The binder covers a patch of beta strands and adjoining loops on a fibronectin type-III domain-containing protein from Sauria. Exposed hydrophobic side chains on this surface lie among acidic, basic and small polar ones.

Target sequence: MPDFINYTPASPSAPRVVDTTMHSISLAWSKPTYDGGADLLGYVLEMKEEGSEQWYRAHTTATLRNAEFIVTGLKTNQKYQFRVAATNVNGMSEFSESSAEIEPVERIGNLKT

Starting binder, a helical minibinder of 68 residues: SWERAMEEIYEEGVAVAESPEERREFERFKRRKLEAKQSGAYDNEDDFIESMREQMDLLVEDVLRRRQ

Predicted complex (target, then binder):
């Protein structure tokens, strides 16, 4: 009888925007509700530009270790979407739902959390 | 300590700022990382510090690149 605590994680929540500047977007998300029976190793965050169908990794490391990330180097007047997946030793979850389209802008009077 | 590591990372990064706008970017970075630490959005403190250094290096690179 196989011991089948041997799954990829459930998908994380869609990334939420916690701050923007003219050149960056700060994101946070929630851990998956189920880790697949093995400790989570990290996350893969992808982004795409409005008008493109190509998703690409938002980070240079293999995975992100934390459920937050600050994406820098963004173009002004460009909208982006984000999605995130979790990983464990068994592989990568499905990606979360995509975020709304987000433009890096300087915010005034930001909502406090 | 984590606080000392964060301050060192912040001070190294903000040293490249030449305007109030650039300095504000580094202050926001620091605030975001402080909030992440307080919320416990990490499993390992050393990994969090390493990640913070990596991300600060990216912010510095971006700030410098924008001056061309």
């Amino acid at each position: 009888m196989p011991d089948f605590i041997n799954y990829t994680p459930a998908s994380p929540s869609a990334p939420r925007v916690v701050d923007t500047t003219m050149h960056s977007i700060s994101l946070a998300w929630s851990k998956p509700t189920y880790d697949g029976g093995a400790d989570l190793l990290g996350y893969v965050l992808e982004m795409k530009e409005e008008g493109s169908e190509q998703w690409y990794r938002a980070h240079t490391t293999a995975t992100l270790r934390n459920a937050e990330f600050i994406v820098t180097g963004l173009k002004t007047n460009q909208k982006y979407q984000f999605r995130v997946a979790a990983t464990n030793v068994n592989g990568m979850s499905e990606f979360s739902e995509s975020s709304a389209e987000i433009e890096p802008v300087e915010r005034i009077g930001n909502l406090k959390t | 300590s984590w606080e000392r590591a964060m301050e060192e990372i912040y001070e190294e990064g903000v040293a490249v700022a030449e305007s109030p706008e650039e300095r504000r970017e580094f202050e926001r970075f620091k605030r975001r990382k402080l909030e992440a630490k307080q919320s416990g959005a990490y499993d390992n403190e050393d990994d969090f510090i390493e990640s913070m250094r990596e991300q600060m290096d990216l912010l510095v690179e971006d700030v410098l690149r924008r001056r061309q």

The target's strands present V18, D19, S26, E68, I70 and T72, while its loops supply H23, R65, N66, G73 and E106. The binder faces them mainly with helices 2 and 3. Every structure described here, and every gain, loss or tie, is a computational estimate rather than a measurement. Each trial makes one replacement in the binder and is compared with the parent sequence, meaning the best design so far.

In helix 3, binder R66 rests against target H23. What does R66Y do?

Result: It ranks far lower than the parent sequence. Tyrosine still touches H23 and also reaches target G73, while binder E25 ends up near the like-charged target E106. That repulsion, or the loss of arginine's charge and flexibility, may outweigh the added contact.

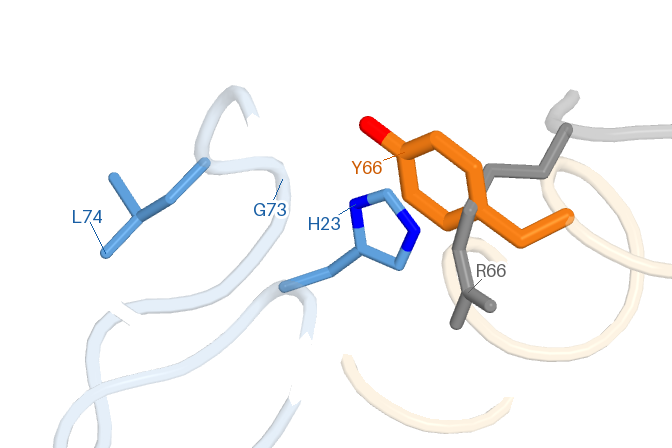
R66Y near target H23, G73 and L74, with the old side chain in gray, the new one in orange and target residues in blue. In every panel, a dashed line is a polar contact in that particular model; the discussion ignores those that don't recur across predictions.

Binder R32, in helix 2, lies across target V18, S26 and I70. How does R32L fare?

Result: The replacement underperforms in silico. Leucine keeps I70 and meets target D19 but leaves V18 and S26, and binder R28 loses a hydrogen bond to the backbone of target T20. Leucine is probably too short to span this patch.

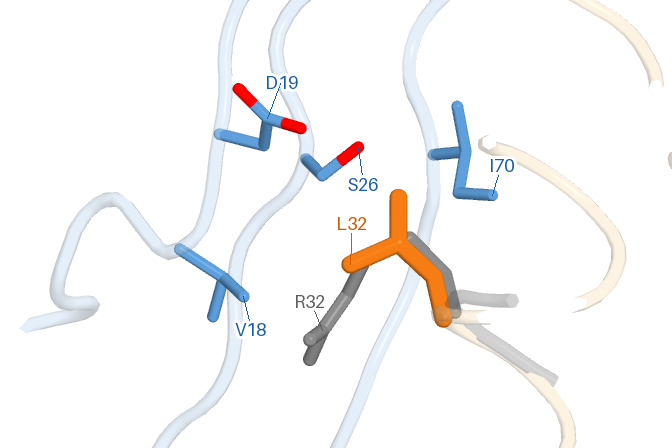
R32L with target V18, D19, S26 and I70.

What follows from R66Q, at the helix 3 arginine that touches target H23?

Result: The design ranks far lower, and it cannot be placed reliably on the target. Glutamine's polarity apparently does not substitute for arginine's length or charge, though there are no dependable contacts to explain why.

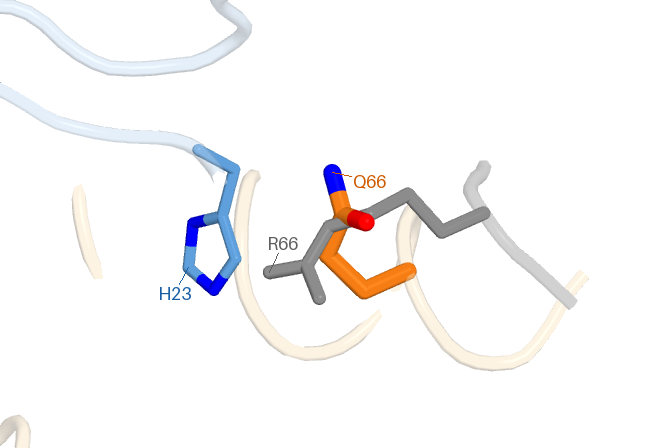
R66Q beside target H23.

Binder R4 sits in helix 1 and has no lasting contact with the target. Does the charge reversal R4E matter?

Result: The ranking is essentially unchanged, and R4 stays. Glutamate finds no steady partner either, as expected for a position away from the interface.

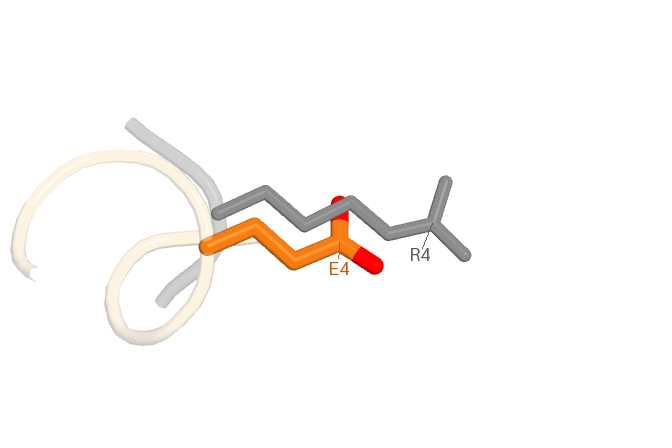
R4E, with no target residue near enough to draw.

In helix 3, binder E50 only grazes target R65. What is the effect of E50Q?

Result: It ranks about level with the parent sequence and is not kept. Glutamine makes no consistent target contact, suggesting that the marginal interaction contributes little in this design.

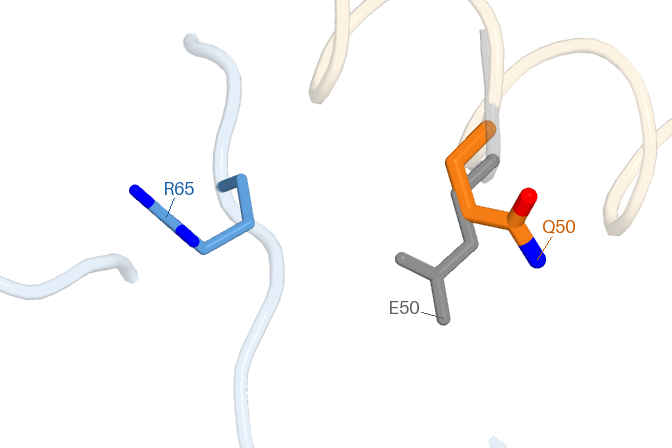
E50Q alongside target R65.

From helix 2, binder R28 forms salt bridges with target D19 and E106, hydrogen bonds to the target backbone at T20 and R107, and touches target T21. How does R28N compare?

Result: Asparagine ranks lower, retaining only the T21 contact. A short, neutral side chain can neither pair with the acids nor reach as far, which likely accounts for the drop.

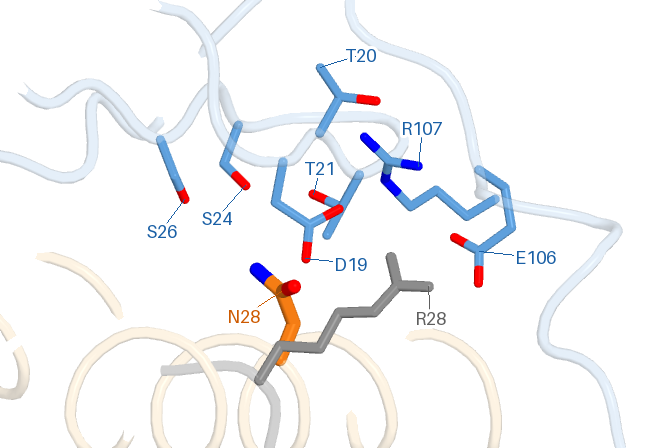
R28N among target D19, T20, T21, E106 and R107.

Binder A41, in the loop between helices 2 and 3, brushes target N66 and A67. What happens with A41I?

Result: It outperforms the parent sequence in silico and is carried forward. Isoleucine settles against target A67 and E68. Binder Y42 now touches and hydrogen bonds to E68, and binder E50 forms a salt bridge with target R65, while binder D47 loses its packing there. The larger hydrophobic side chain may seat the loop more snugly.

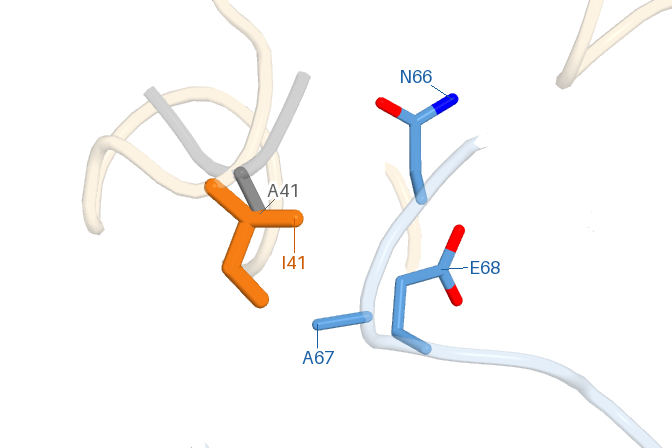
A41I with target N66, A67 and E68.

In helix 3, binder D62 touches target T72 and hydrogen bonds to the backbone of target G73. What does D62E change?

Result: The design underperforms by a wide margin in silico, with no dependable bound arrangement. Since the charge is the same, the extra methylene plausibly upsets the geometry of the backbone hydrogen bond.

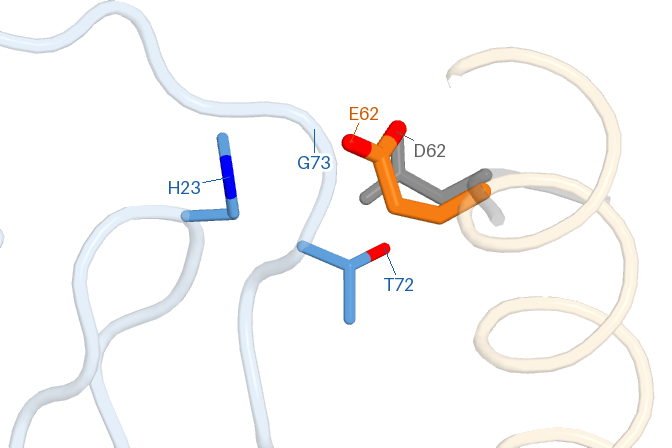
D62E near target H23, T72 and G73.

The binder's loop residue I41 leans on target A67 and E68. Where does I41Q rank?

Result: It ranks lower, so isoleucine remains. Glutamine touches only E68, binder Y42 loses its interactions with that residue, and binder L58 parts from target F69. Although binder D47 regains its packing against target R65, the loop seems better served by hydrophobic bulk.

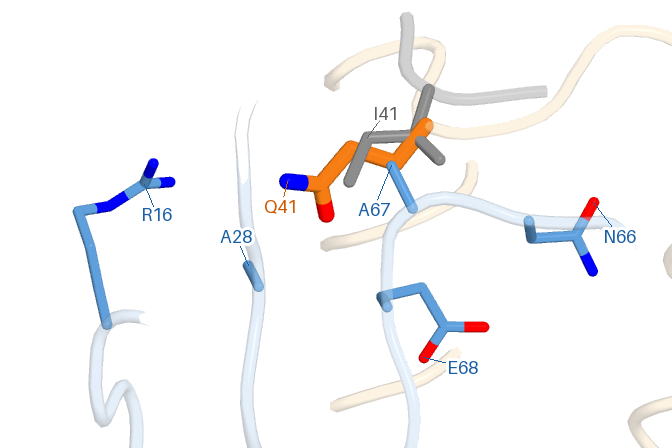
I41Q facing target N66, A67 and E68.

Binder L59, in helix 3, now makes only glancing contact with target T72. How does L59F perform?

Result: The two designs are roughly tied, and leucine stays. Phenylalanine has no steady target partner, which may explain the tie. New contacts elsewhere, including a hydrogen bond from binder S51 to target E68, bring no evident benefit.

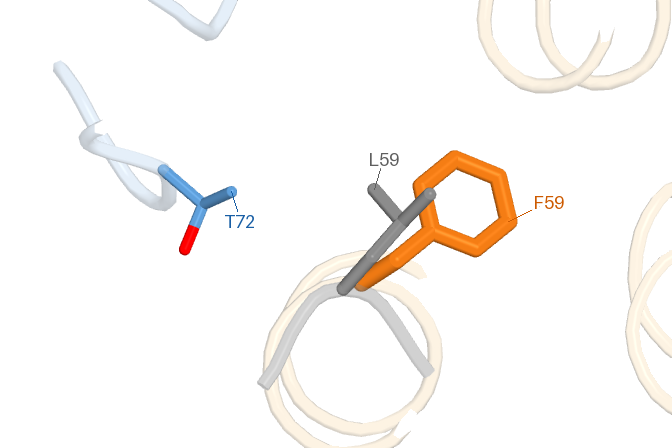
L59F beside target T72.

In helix 2, binder K33 forms a salt bridge with target E68 and lies against target I70. What comes of K33R?

Result: Arginine ranks far lower. The salt bridge survives, but the I70 contact goes, and binder R32 loses touch with target S26. The broad guanidinium group may fit poorly where a slender lysine serves both for charge and for packing.

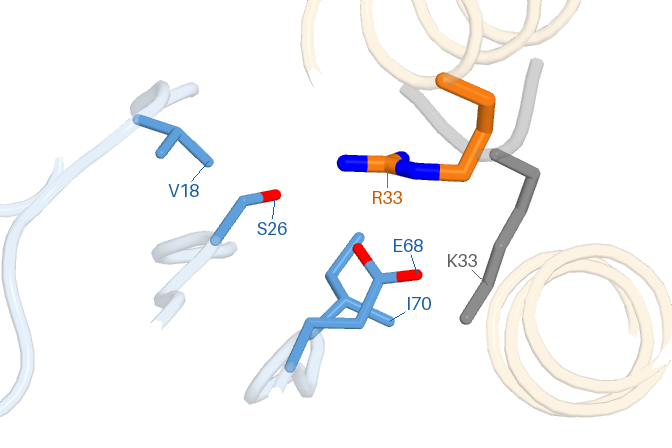
K33R with target V18, S26, E68 and I70.

Binder D47, early in helix 3, has a salt bridge to target R65 and a hydrogen bond to target N66. How does the design respond to D47N?

Result: It ranks far higher and becomes the parent sequence. Asparagine keeps the hydrogen bond and rests against R65 without the ion pair. Binder S51 and Q55 gain hydrogen bonds to target E68, while binder A36 loses contact with it. Removing a negative charge may let helix 3 sit more comfortably near this acidic residue.

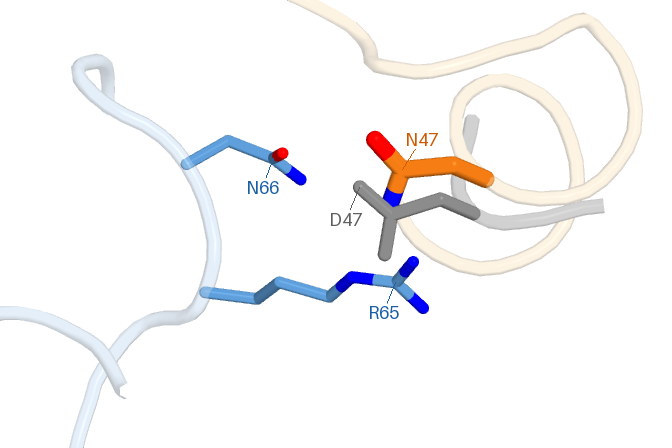
D47N next to target R65 and N66.

Binder R66 still contacts target H23 from the end of helix 3. What is the outcome of R66L?

Result: Leucine underperforms heavily in silico, despite keeping the H23 contact. Binder E25 and D62 gain hydrogen bonds to target T21 and T72 respectively, but binder N47 loses its bond to target N66. With aromatic, amide and aliphatic replacements all far behind, arginine's charge or reach probably matters in a way the contacts do not reveal.

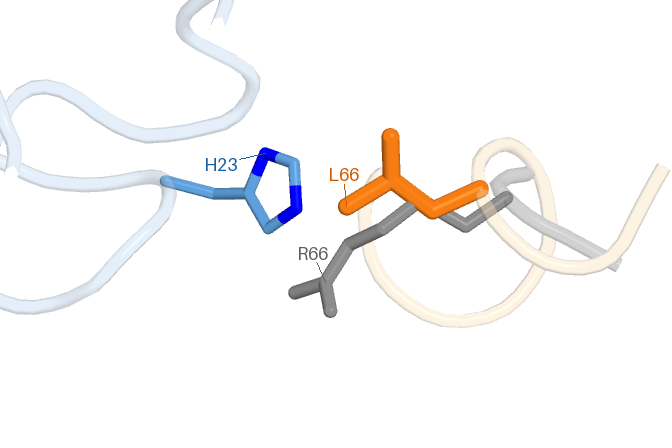
R66L alongside target H23.

What does R32F do at the helix 2 position where arginine spans target V18, S26 and I70?

Result: Phenylalanine ranks higher and joins the parent sequence. It keeps those partners and adds target L27 and E68. There are losses too: binder R28 gives up its bonds to target T20 and E106, binder K33 leaves I70, and binder E21 comes near the like-charged E106. A broad, flat ring likely covers the strands well enough to compensate, which the smaller leucine does not.

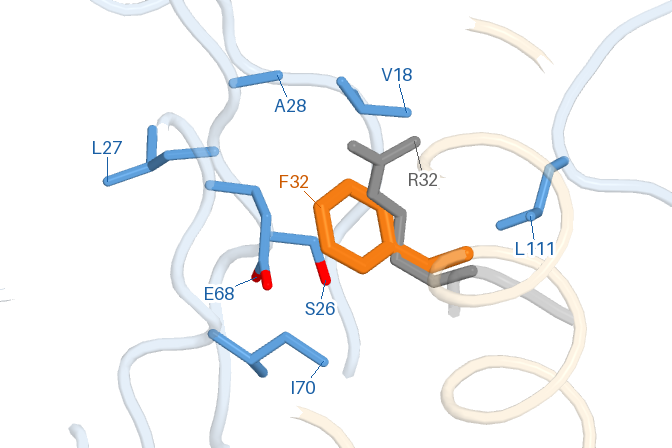
R32F over target V18, S26, L27, E68 and I70.

In helix 3, binder Q55 touches target F69 and hydrogen bonds to target E68 and the backbone of target I70. How does Q55T fare?

Result: The ranking hardly moves, and glutamine is retained. Threonine merely skims I70, while binder F29 gains contacts with target S24 and T72. These may offset the loss, or the glutamine's bonds may be worth less than they appear.

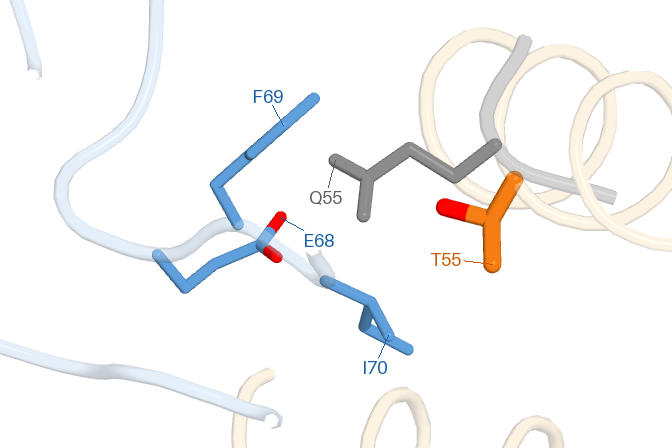
Q55T with target E68, F69 and I70.

Binder E35, in helix 2, just reaches target V18. Does E35Y alter the ranking?

Result: It comes out about even and is not adopted. Tyrosine hydrogen bonds to target R16 and lies against target V18, L111 and T113. Contacts with the target's chain end, which may be mobile, perhaps add little.

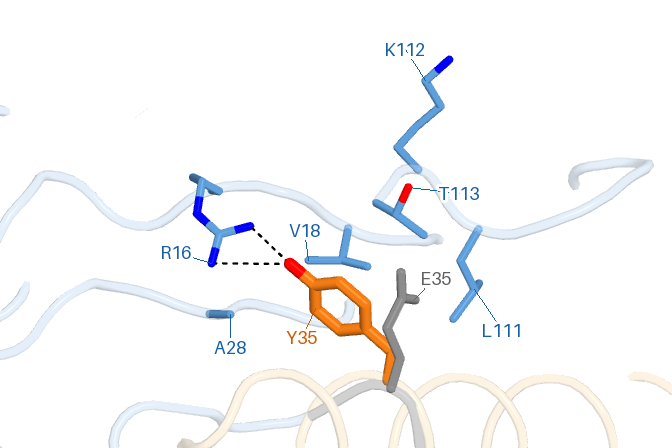
E35Y near target R16, V18, L111 and T113.

From helix 3, binder S51 hydrogen bonds to target E68. What is the effect of S51Y?

Result: Neither version clearly leads, so serine stays. Tyrosine contacts target N66 and E68 and bonds to the E68 backbone. At target R65, binder N47 gains a hydrogen bond and binder E54 takes over the salt bridge from E50. Binder F32 loses target L27 and binder Q55 loses its bond to E68, so the changes may cancel.

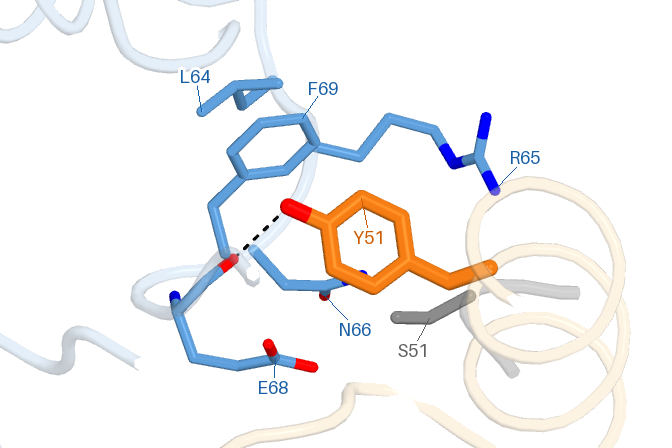
S51Y among target R65, N66, E68 and F69.

Binder R31, in helix 2, lightly touches target L111. Where does R31W rank?

Result: It ranks alongside the parent sequence, which is kept. Tryptophan lies against target V18, D19 and L111, and the contacts do not explain why this brings no gain.

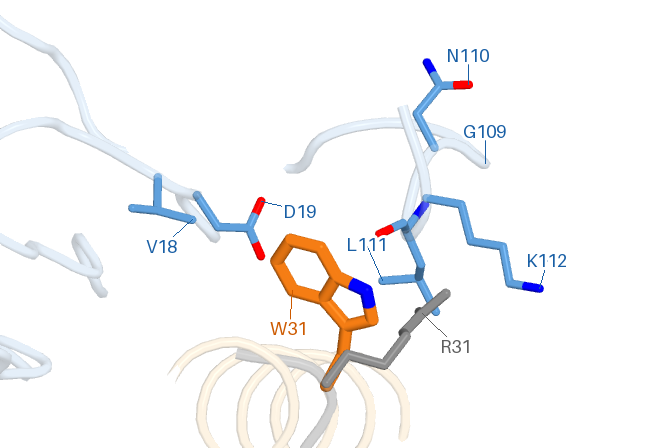
R31W with target V18, D19 and L111.

How does R31H compare, replacing the same helix 2 arginine that grazes target L111?

Result: The effect is neutral, and arginine remains. Histidine rests on L111 and hydrogen bonds to the backbone of target K112. This position at the edge of the interface appears tolerant of quite different side chains.

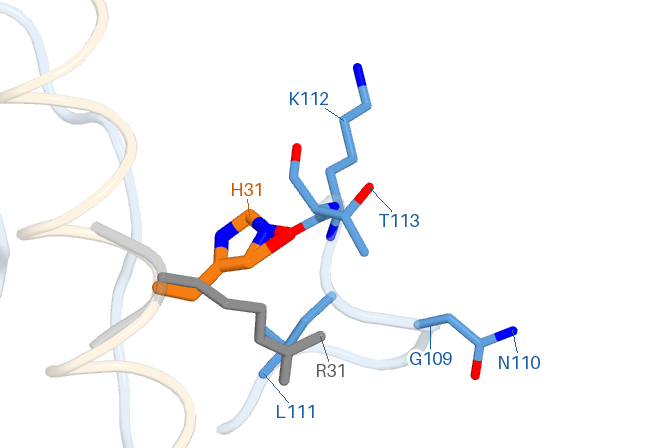
R31H beside target L111 and K112.

The best design overall carries A41I, D47N and R32F. It far outperforms the starting binder in silico, and its interface is predicted with confidence.

Final sequence: SWERAMEEIYEEGVAVAESPEERREFERFKRFKLEAKQSGIYDNEDNFIESMREQMDLLVEDVLRRRQ

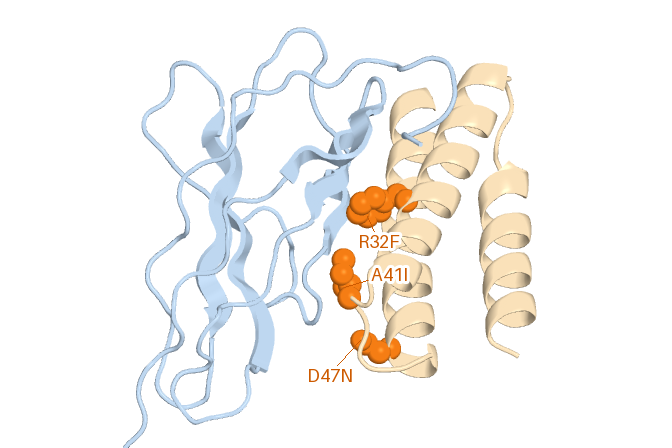
The final complex, with the target in pale blue, the binder in pale orange and the side chains that differ from the start as orange spheres.

Against this target, the predictions favor an aromatic ring at binder position 32 over target V18, S26 and I70, a branched hydrophobic residue at 41 against target A67 and E68, and a neutral amide at 47 beside target R65 and N66. They also favor keeping particular charged binder residues: the long R28 reaching target D19, the slender K33 pairing with target E68, the short D62 bonding to the backbone of target G73, and R66 against target H23.

Binder positions 4, 31, 35, 50, 51, 55 and 59 tolerate the replacements tried, but extra aromatic contacts at 31, 35 or 51 earn no predicted advantage. The predictions argue against leucine at 32, asparagine at 28, glutamine at 41 and the uncharged residues tried at 66. They also warn against assuming that a replacement is safe because it preserves charge: at positions 33 and 62, side-chain shape and length appear to matter greatly.